The target was a Holliday junction resolvase from Lactobacillaceae, possibly a single domain of it. Enzymes of this kind cut four-way DNA junctions.

Target sequence: MFSFDIEPLAQARPRIAPRPYPHIYDPNNVKKYKEELHSLAVQKMKESGLKLFDGALFIKISFYRPIQKSVSKKEHARRSIGHVLPVKKPDLDNYIKSTLDALNGAIWTDDAIIVDMFTRKRYSEQPRIDVEVLEIG

Starting nanobody (VHH): QVQLAETGGGLVQPGGARTLSCAASESIKNFLFMGWYRQAPGKPRELVAEIMRDGSQEYGDSLKGRFTISRDNAANTVNLQMNNLAPEDTALYYCNAFVRRDGPLNQYWGQGTQVTVSS

Modelled complex:
């Protein structure tokens, strides 16, 4: 299992730049998130002595988003113990998209080899992304 | 069809300890992961603990190291040791399992076992 001490950031709509040639790019905050997460993952793989996974994968990802500072202390406590689930934006699929893009070439060769996936989003006082990878084929 | 049966619930005093057990109707050796969830009345079902096929574990944030999940492949059980129980731990505790068979990933739930911590 990998635990990355980084706040989850959802994929934003890609932008189109005409120069130096027509191409698609991410907003700066998403680009920085993907670069940081990729670097953290490369480091954890190296520390664990693991090579990139290249077989069929099951992955399990838990996104732990921060609890907003603007909520009451009562609501903050309720969120910290799981009595309130994050049912507003960002959408879970956008967390998945940005995070799978970031982990390509860091944990696995290409996310095309992911054949099963389980994901969740939750509030936490310790924002992070937990990733588990099992090679199943 | 996998069946899961939870045992070990009941009434416990604050500060007490309890072990829940989940017995599966078939070998759990190759299940992708198994875990425990809990649900208090009017609340969503929340993660307590999960254990992956490779033995790695994930815990819900609110548990602060008071709970420990373990797997016994020989006994075909997944166990939850709960320590220093408090009234906020009162809930119906469910076992679940995720199993890949010939094709789809399947999820199975037990019927649940009630844990009640007296105030």
């Amino acid at each position: 299992m990998f635990s990355f001490d980084i706040e989850p950031l959802a994929q934003a709509r890609p932008r189109i730049a005409p120069r130096p040639y027509p191409h698609i790019y991410d907003p700066n905050n998403v680009k920085k998130y993907k670069e940081e997460l990729h670097s953290l993952a490369v480091q954890k793989m190296k520390e664990s002595g693991l090579k990139l996974f290249d077989g069929a994968l099951f992955i399990k990802i838990s996104f732990y988003r921060p609890i907003q500072k603007s909520v009451s202390k009562k609501e903050h406590a309720r969120r910290s113990i799981g009595h309130v689930l994050p049912v507003k934006k960002p959408d879970l699929d956008n967390y998945i998209k940005s995070t799978l893009d970031a982990l390509n070439g860091a944990i696995w060769t290409d996310d095309a080899i992911i054949v099963d996936m389980f994901t969740r989003k939750r509030y936490s006082e310790q924002p992070r992304i937990d990733v588990e990878v099992l090679e199943i084929g | 069809q996998v069946q899961l049966a939870e045992t070990g619930g009941g009434l416990v005093q604050p500060g007490g300890a309890r072990t829940l057990s989940c017995a599966a109707s078939e070998s759990i050796k190759n299940f992708l992961f198994m875990g425990w969830y809990r649900q208090a009345p009017g609340k969503p079902r929340e993660l307590v603990a999960e254990i992956m096929r490779d033995g790695s574990q994930e815990y819900g944030d609110s548990l602060k190291g008071r709970f420990t999940i373990s797997r016994d492949n020989a006994a075909n059980t997944v166990n939850l040791q709960m320590n220093n129980l408090a009234p906020e731990d009162t809930a119906l505790y469910y076992c679940n399992a995720f199993v890949r068979r010939d094709g789809p990933l399947n999820q199975y739930w037990g019927q649940g076992t009630q844990v009640t911590v007296s105030s």

The site lay mainly on the target's β-strands, where hydrophobic F58, F118, L134 and I136 sat among charged K60, D116, R120 and E132, with loop and helix residues also taking part. Both chains are numbered sequentially, without an antibody numbering scheme.

All structures and outcomes here came from computer prediction, and none from a laboratory measurement. Each candidate carried one or two swaps in the binder and was compared with the parent sequence, the best design up to that point. The starting nanobody could not be placed on the target with confidence.

## Candidate 1: F33Y

F33Y underperformed the parent sequence in silico. The swap added a hydroxyl to an aromatic ring in CDR1. Neither version had a dependable pose, so no contact could explain the drop.

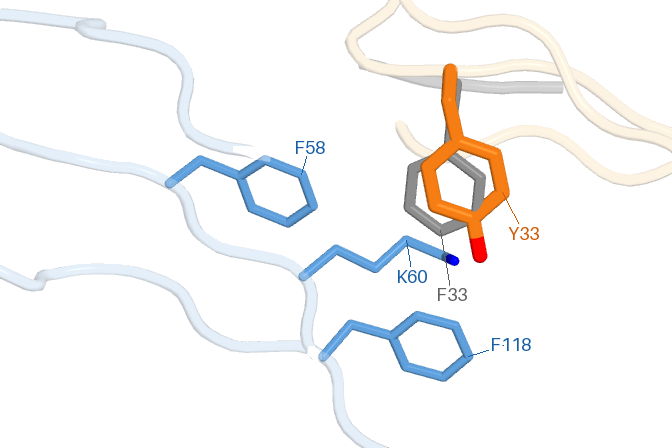
F33Y near target F58, K60 and F118, with the old side chain gray, the new one orange and target residues blue. Throughout, dashed lines are the polar contacts of just the one model drawn; the discussion ignores those that don't recur across predictions.

## Candidate 2: E50H/M52Y

E50H/M52Y also fell short in silico. CDR2 exchanged an acid and a flexible methionine for two rings. The binder's position remained uncertain, and the effects of the swaps could not be separated.

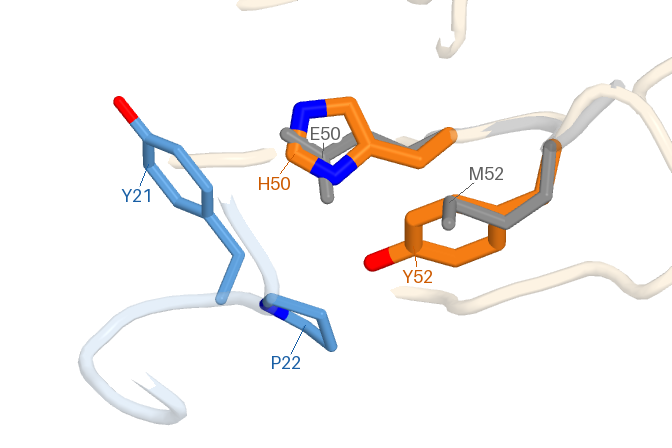
E50H/M52Y with target Y21 and P22, the old binder overlaid on the new pose.

## Candidate 3: E58L/R100Y

E58L/R100Y performed about level with the parent sequence. It removed a negative charge from CDR2 and a positive one from CDR3 without producing a reliable pose, and neither swap was kept.

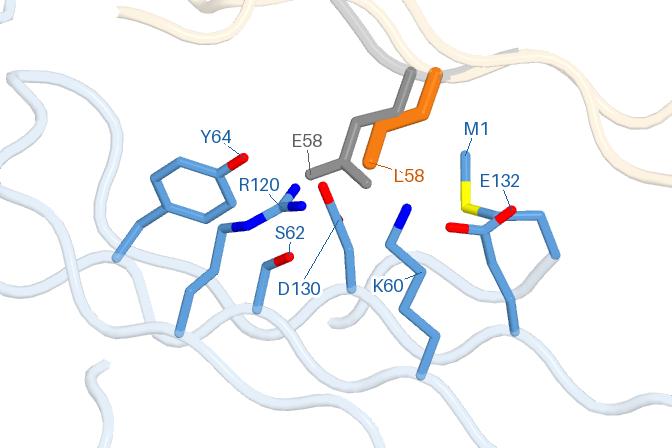
E58L with target M1, K60, S62, Y64, R120, D130 and E132.

## Candidate 4: E50F/D54Q

With E50F/D54Q, the design underperformed in silico. Two CDR2 acids became neutral, one aromatic and one polar, but the interface was still too uncertain to interpret.

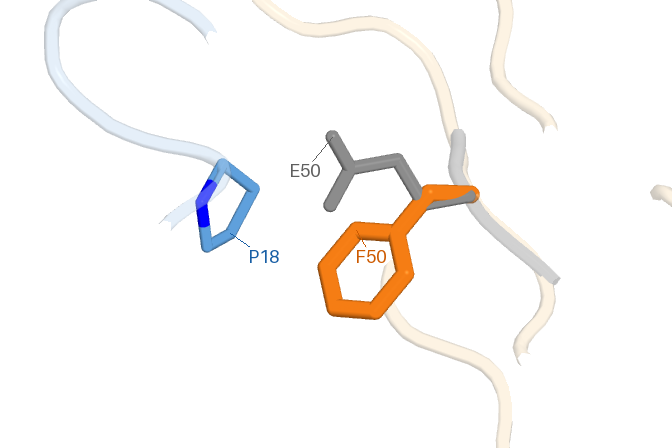
E50F with target P18, the old binder overlaid on the new pose.

## Candidate 5: D54T/S56L

D54T/S56L came out below the parent sequence. It put a branched threonine and a hydrophobic leucine into CDR2. There were again no trustworthy contacts to account for the result.

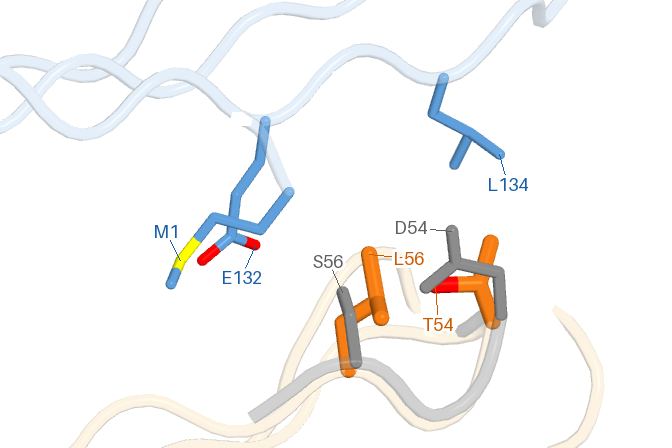
D54T/S56L with target M1, E132 and L134.

## Candidate 6: E50R

E50R underperformed in silico. This charge reversal was made alone, so the loss belonged to binder position 50, although the unsettled pose left its cause open.

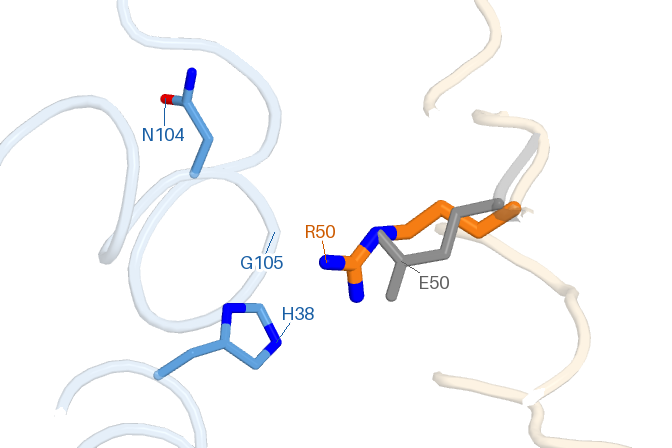
E50R with target H38, N104 and G105, the old binder overlaid on the new pose.

## Candidate 7: F33Y/E58D

The pair F33Y/E58D trailed the parent sequence, with no credible placement either. F33Y had already lost ground alone, so little could be concluded about shortening the acid at binder position 58.

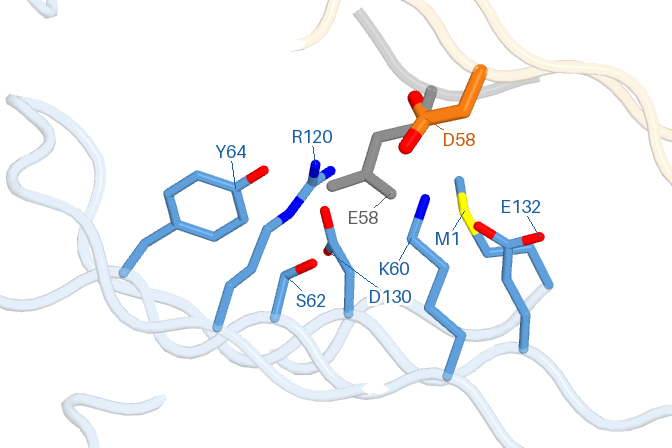
E58D with target M1, K60, S62, Y64, R120, D130 and E132.

## Candidate 8: R100K

R100K outperformed the parent sequence in silico and was carried forward. The model now placed the nanobody confidently, with K100 in CDR3 forming a salt bridge to target D116 and resting against target I136.

Lysine kept arginine's positive charge but ended in a compact amine instead of a broad guanidinium group. It may have fitted more easily between an acid and a hydrophobic neighbor, though there was no reliable arginine pose to compare.

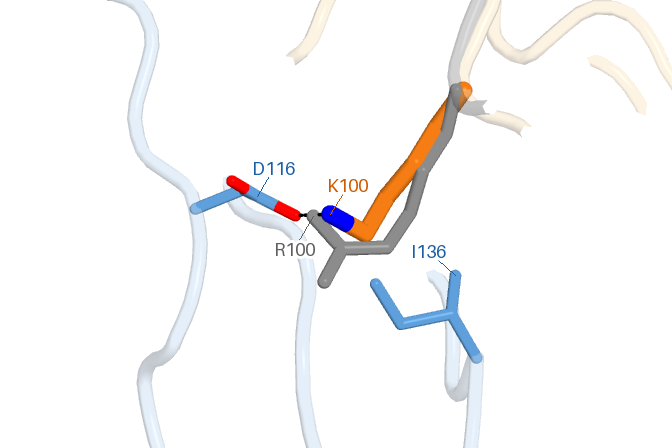
R100K with target D116 and I136.

## Candidate 9: L32F

L32F underperformed the new parent sequence in silico. The CDR1 leucine had lain against target F58, and with phenylalanine the pose became uncertain. A hydrophobic ring might have seemed a natural partner for F58, but added nonpolar bulk alone did not help.

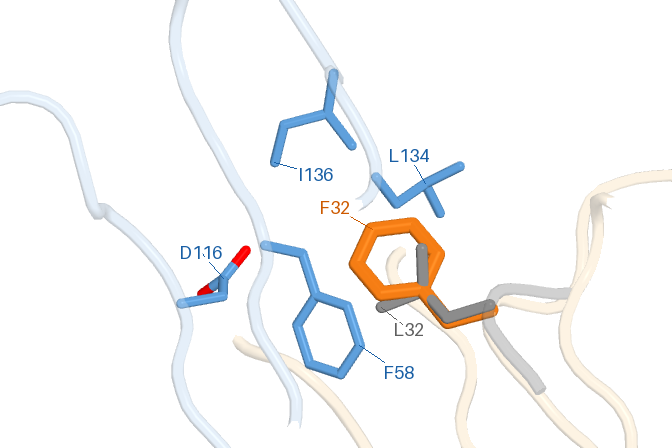
L32F with target F58, D116, L134 and I136.

## Candidate 10: F33Q/M52W

F33Q/M52W lost ground in silico. In the parent sequence, binder F33 had pressed against target F58, K60 and F118, while binder M52 covered target F58, E132 and L134. The candidate could no longer be placed reliably. Glutamine gave up an aromatic surface and tryptophan demanded more room, so either could have disturbed the packing around F58.

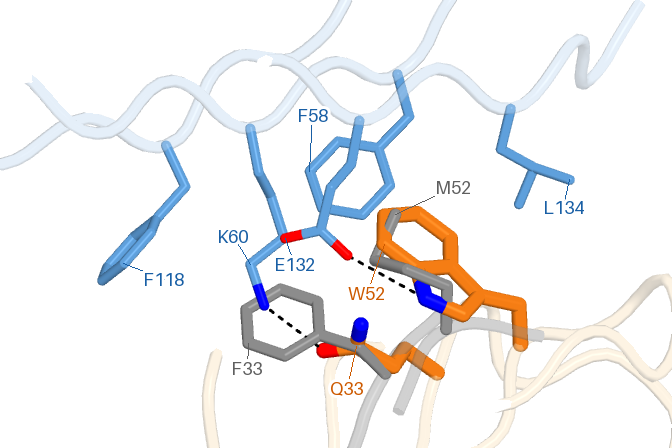
F33Q/M52W with target F58, K60, F118, E132 and L134.

## Candidate 11: M52R/F98Y

M52R/F98Y underperformed by a wide margin in silico. Binder M52 had sat on target F58, E132 and L134, and F98 in CDR3 on target F118, but no dependable pose survived the swaps. Both brought polar groups to largely hydrophobic contacts, which may have been costly despite the acid E132 nearby. Neither swap was tested alone.

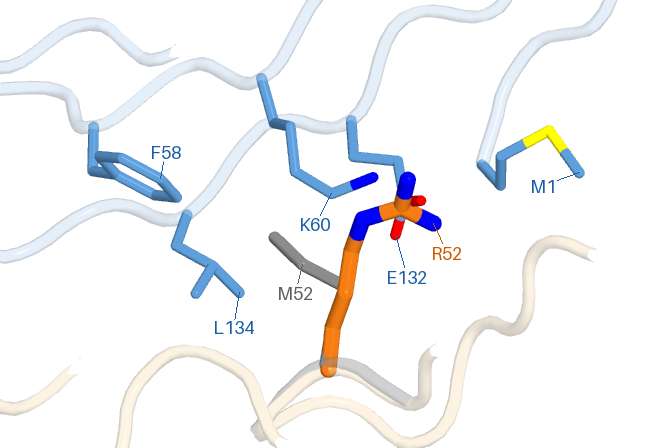
M52R with target M1, F58, K60, E132 and L134, the variant overlaid on the earlier design's pose.

## Candidate 12: L32I/D54Y

The parent sequence outperformed L32I/D54Y in silico. Binder L32 had contacted target F58 and binder D54 had contacted target L134, whereas the candidate's placement was doubtful. Isoleucine branches closer to the backbone than leucine, and tyrosine is much larger than aspartate, so either shape could have fitted poorly.

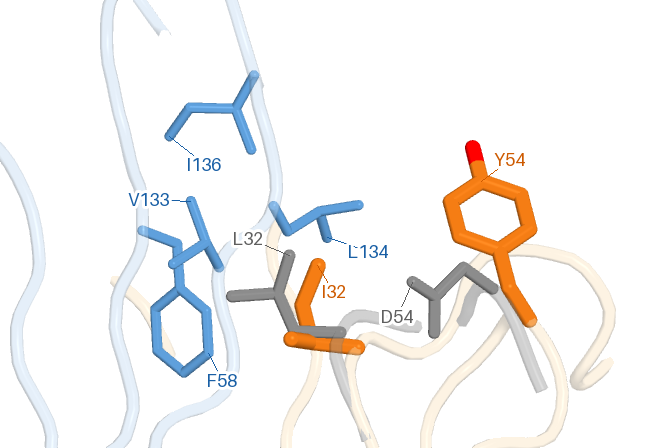
L32I/D54Y with target F58, V133, L134 and I136.

## Candidate 13: E50L

E50L alone underperformed severely in silico. Binder E50 had formed salt bridges with target K60 and R120, and with leucine the model lost confidence in the pose. A hydrocarbon side chain could not pair with those positive charges, which suggested that the acid anchored this part of the interface. Every earlier candidate lacking E50 had also done worse.

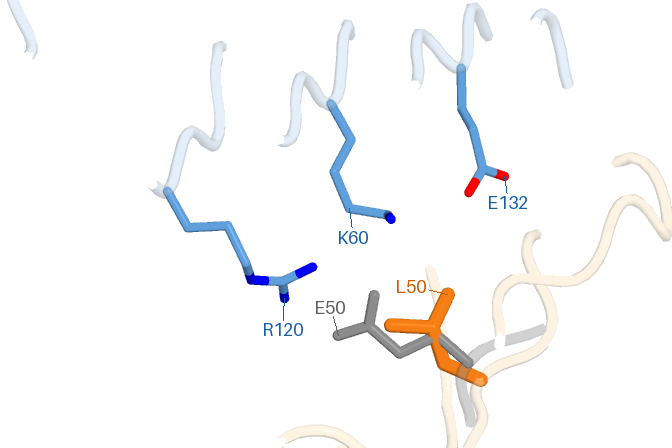
E50L with target K60, R120 and E132, the variant overlaid on the earlier design's pose.

## Candidate 14: D54S/E58T

D54S/E58T outperformed in silico and became the parent sequence. Binder D54 had leaned on target L134, which serine only grazed. Binder E58 had made salt bridges to target K60 and R120 and hydrogen bonds to target S62 and Y64, but also lay close to the target acids D130 and E132. Threonine kept only faint contact with target M1, K60, Y64, R120 and E132.

The design therefore improved while giving up attractive contacts. Relief of repulsion between acids may have outweighed them, especially with binder E50 still present, or removing a charge beside hydrophobic L134 may have helped. Neither swap could be credited individually.

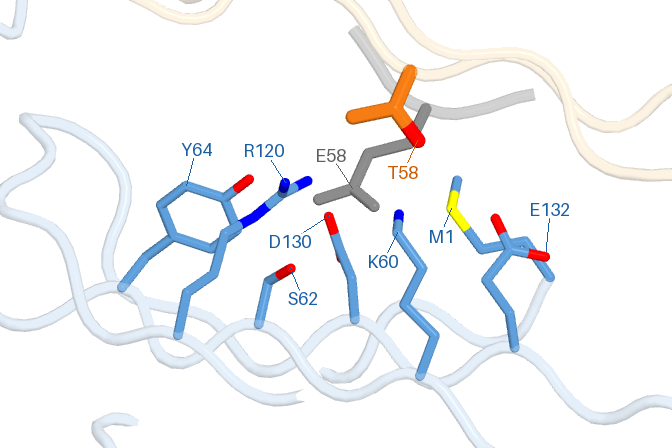
E58T with target M1, K60, S62, Y64, R120, D130 and E132.

## Candidate 15: S54Y/S56G

S54Y/S56G heavily underperformed the parent sequence in silico. Where binder S54 had just brushed target L134, tyrosine settled against it and hydrogen-bonded to target E132 and the backbone of target M1. Binder T58 also gained a hydrogen bond to E132. Glycine, however, lost the bond that binder S56 had made to E132.

The new contacts did not explain so large a drop. Losing the serine hydroxyl, loosening CDR2 with glycine or straining it to house tyrosine were all possible causes.

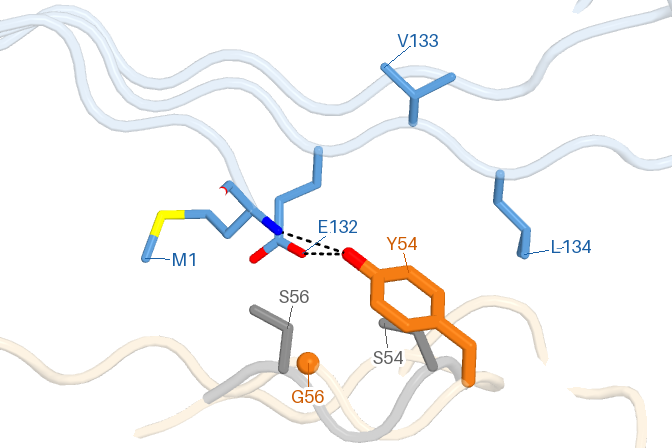
S54Y/S56G with target M1, E132, V133 and L134.

## Candidate 16: M52G/S56L

M52G/S56L fell far below the parent sequence in silico and left the pose unresolved. Glycine removed the binder side chain that had covered target F58, E132 and L134, while leucine could not replace the hydrogen bond from binder S56 to E132. Either loss could have mattered.

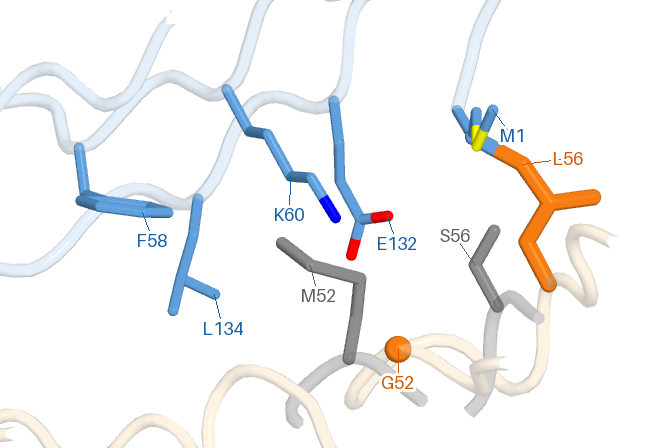
M52G/S56L with target M1, F58, K60, E132 and L134.

## Candidate 17: N106V

N106V made no appreciable difference in silico and was not kept. Neither asparagine nor valine at this CDR3 position touched the target consistently, which fitted the neutral result.

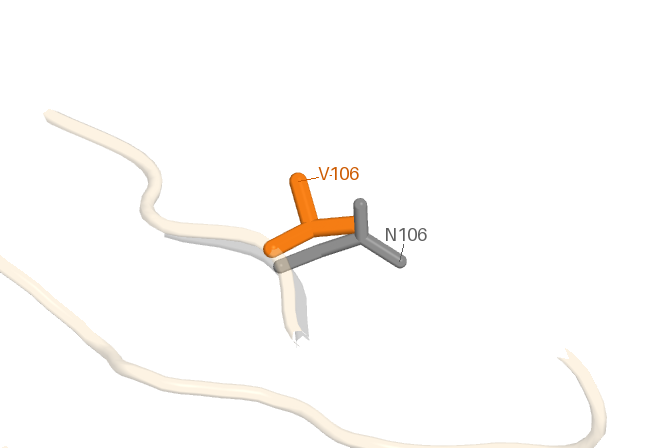
N106V, with no target residue close enough to be drawn.

## Candidate 18: L32Y/P104A

L32Y/P104A outperformed the parent sequence by a large margin in silico, and both swaps were kept. Binder L32 had touched target F58 and L134. Tyrosine stayed on F58, reached target D116 and I136, and hydrogen-bonded to D116. Position 104 in CDR3 had no lasting target contact as either proline or alanine.

Elsewhere, binder E46 gained contact with target H83, and binder F98 with target F58. Binder R53 came to rest on target L134 and lost its hydrogen bond to the backbone of target E135.

Since phenylalanine at position 32 had underperformed in an earlier parent sequence, the hydroxyl's bond to D116 was a plausible source of the gain. L32Y was never tested alone, however, and removing the proline could have helped by changing the shape of CDR3.

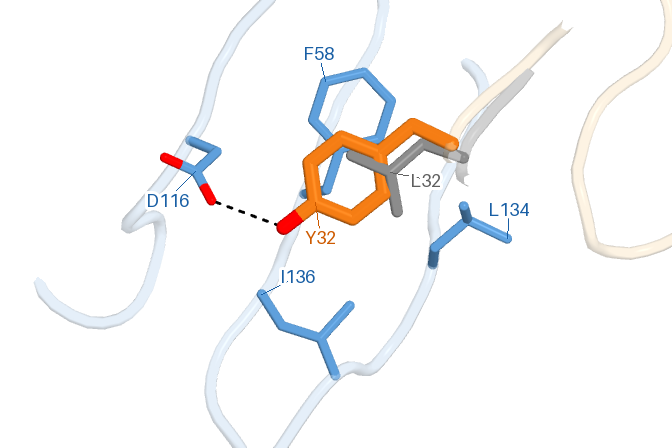
L32Y with target F58, D116, L134 and I136.

## The resulting design and what the target wants

Candidate 18 was the best design overall. It carried L32Y/D54S/E58T/R100K/P104A, far outperformed the starting nanobody in silico and had a confidently predicted interface.

Final sequence: QVQLAETGGGLVQPGGARTLSCAASESIKNFYFMGWYRQAPGKPRELVAEIMRSGSQTYGDSLKGRFTISRDNAANTVNLQMNNLAPEDTALYYCNAFVKRDGALNQYWGQGTQVTVSS

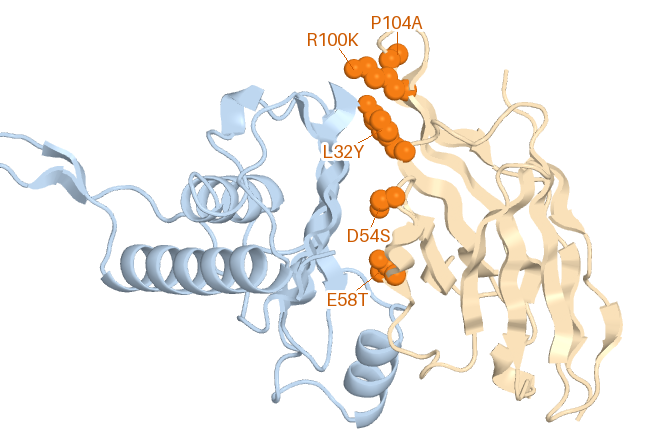
The whole final complex, with the target pale blue, the binder pale orange and side chains that differ from the start as orange spheres.

The predictions favored hydrophobic cover over target F58, F118 and L134, supplied mainly by binder Y32, F33, M52 and F98. Every candidate that replaced F33, M52 or F98 underperformed, although most carried a second swap. At binder position 32, the favored side chain was a ring that could also donate a hydrogen bond.

Around that patch, the predictions favored matched polar partners. The clearest cases, each backed by a single swap, were glutamate at binder position 50 for target K60 and R120, and lysine at position 100 for target D116. Small hydroxyl side chains at binder positions 56 and 58 suited target E132, and serine was acceptable at 54. The binder framework also contributed, with K43, P44 and E46 against target H83, S62 against target I81, and D61 bonded to target S124 and R128, but no swap tested those contacts.

The predictions argued most firmly against removing the acid at binder position 50. With less certainty, because the swaps came in pairs, they disfavored tyrosine at 54, loss of the serine at 56, and an acid at 58 close to target D130 and E132.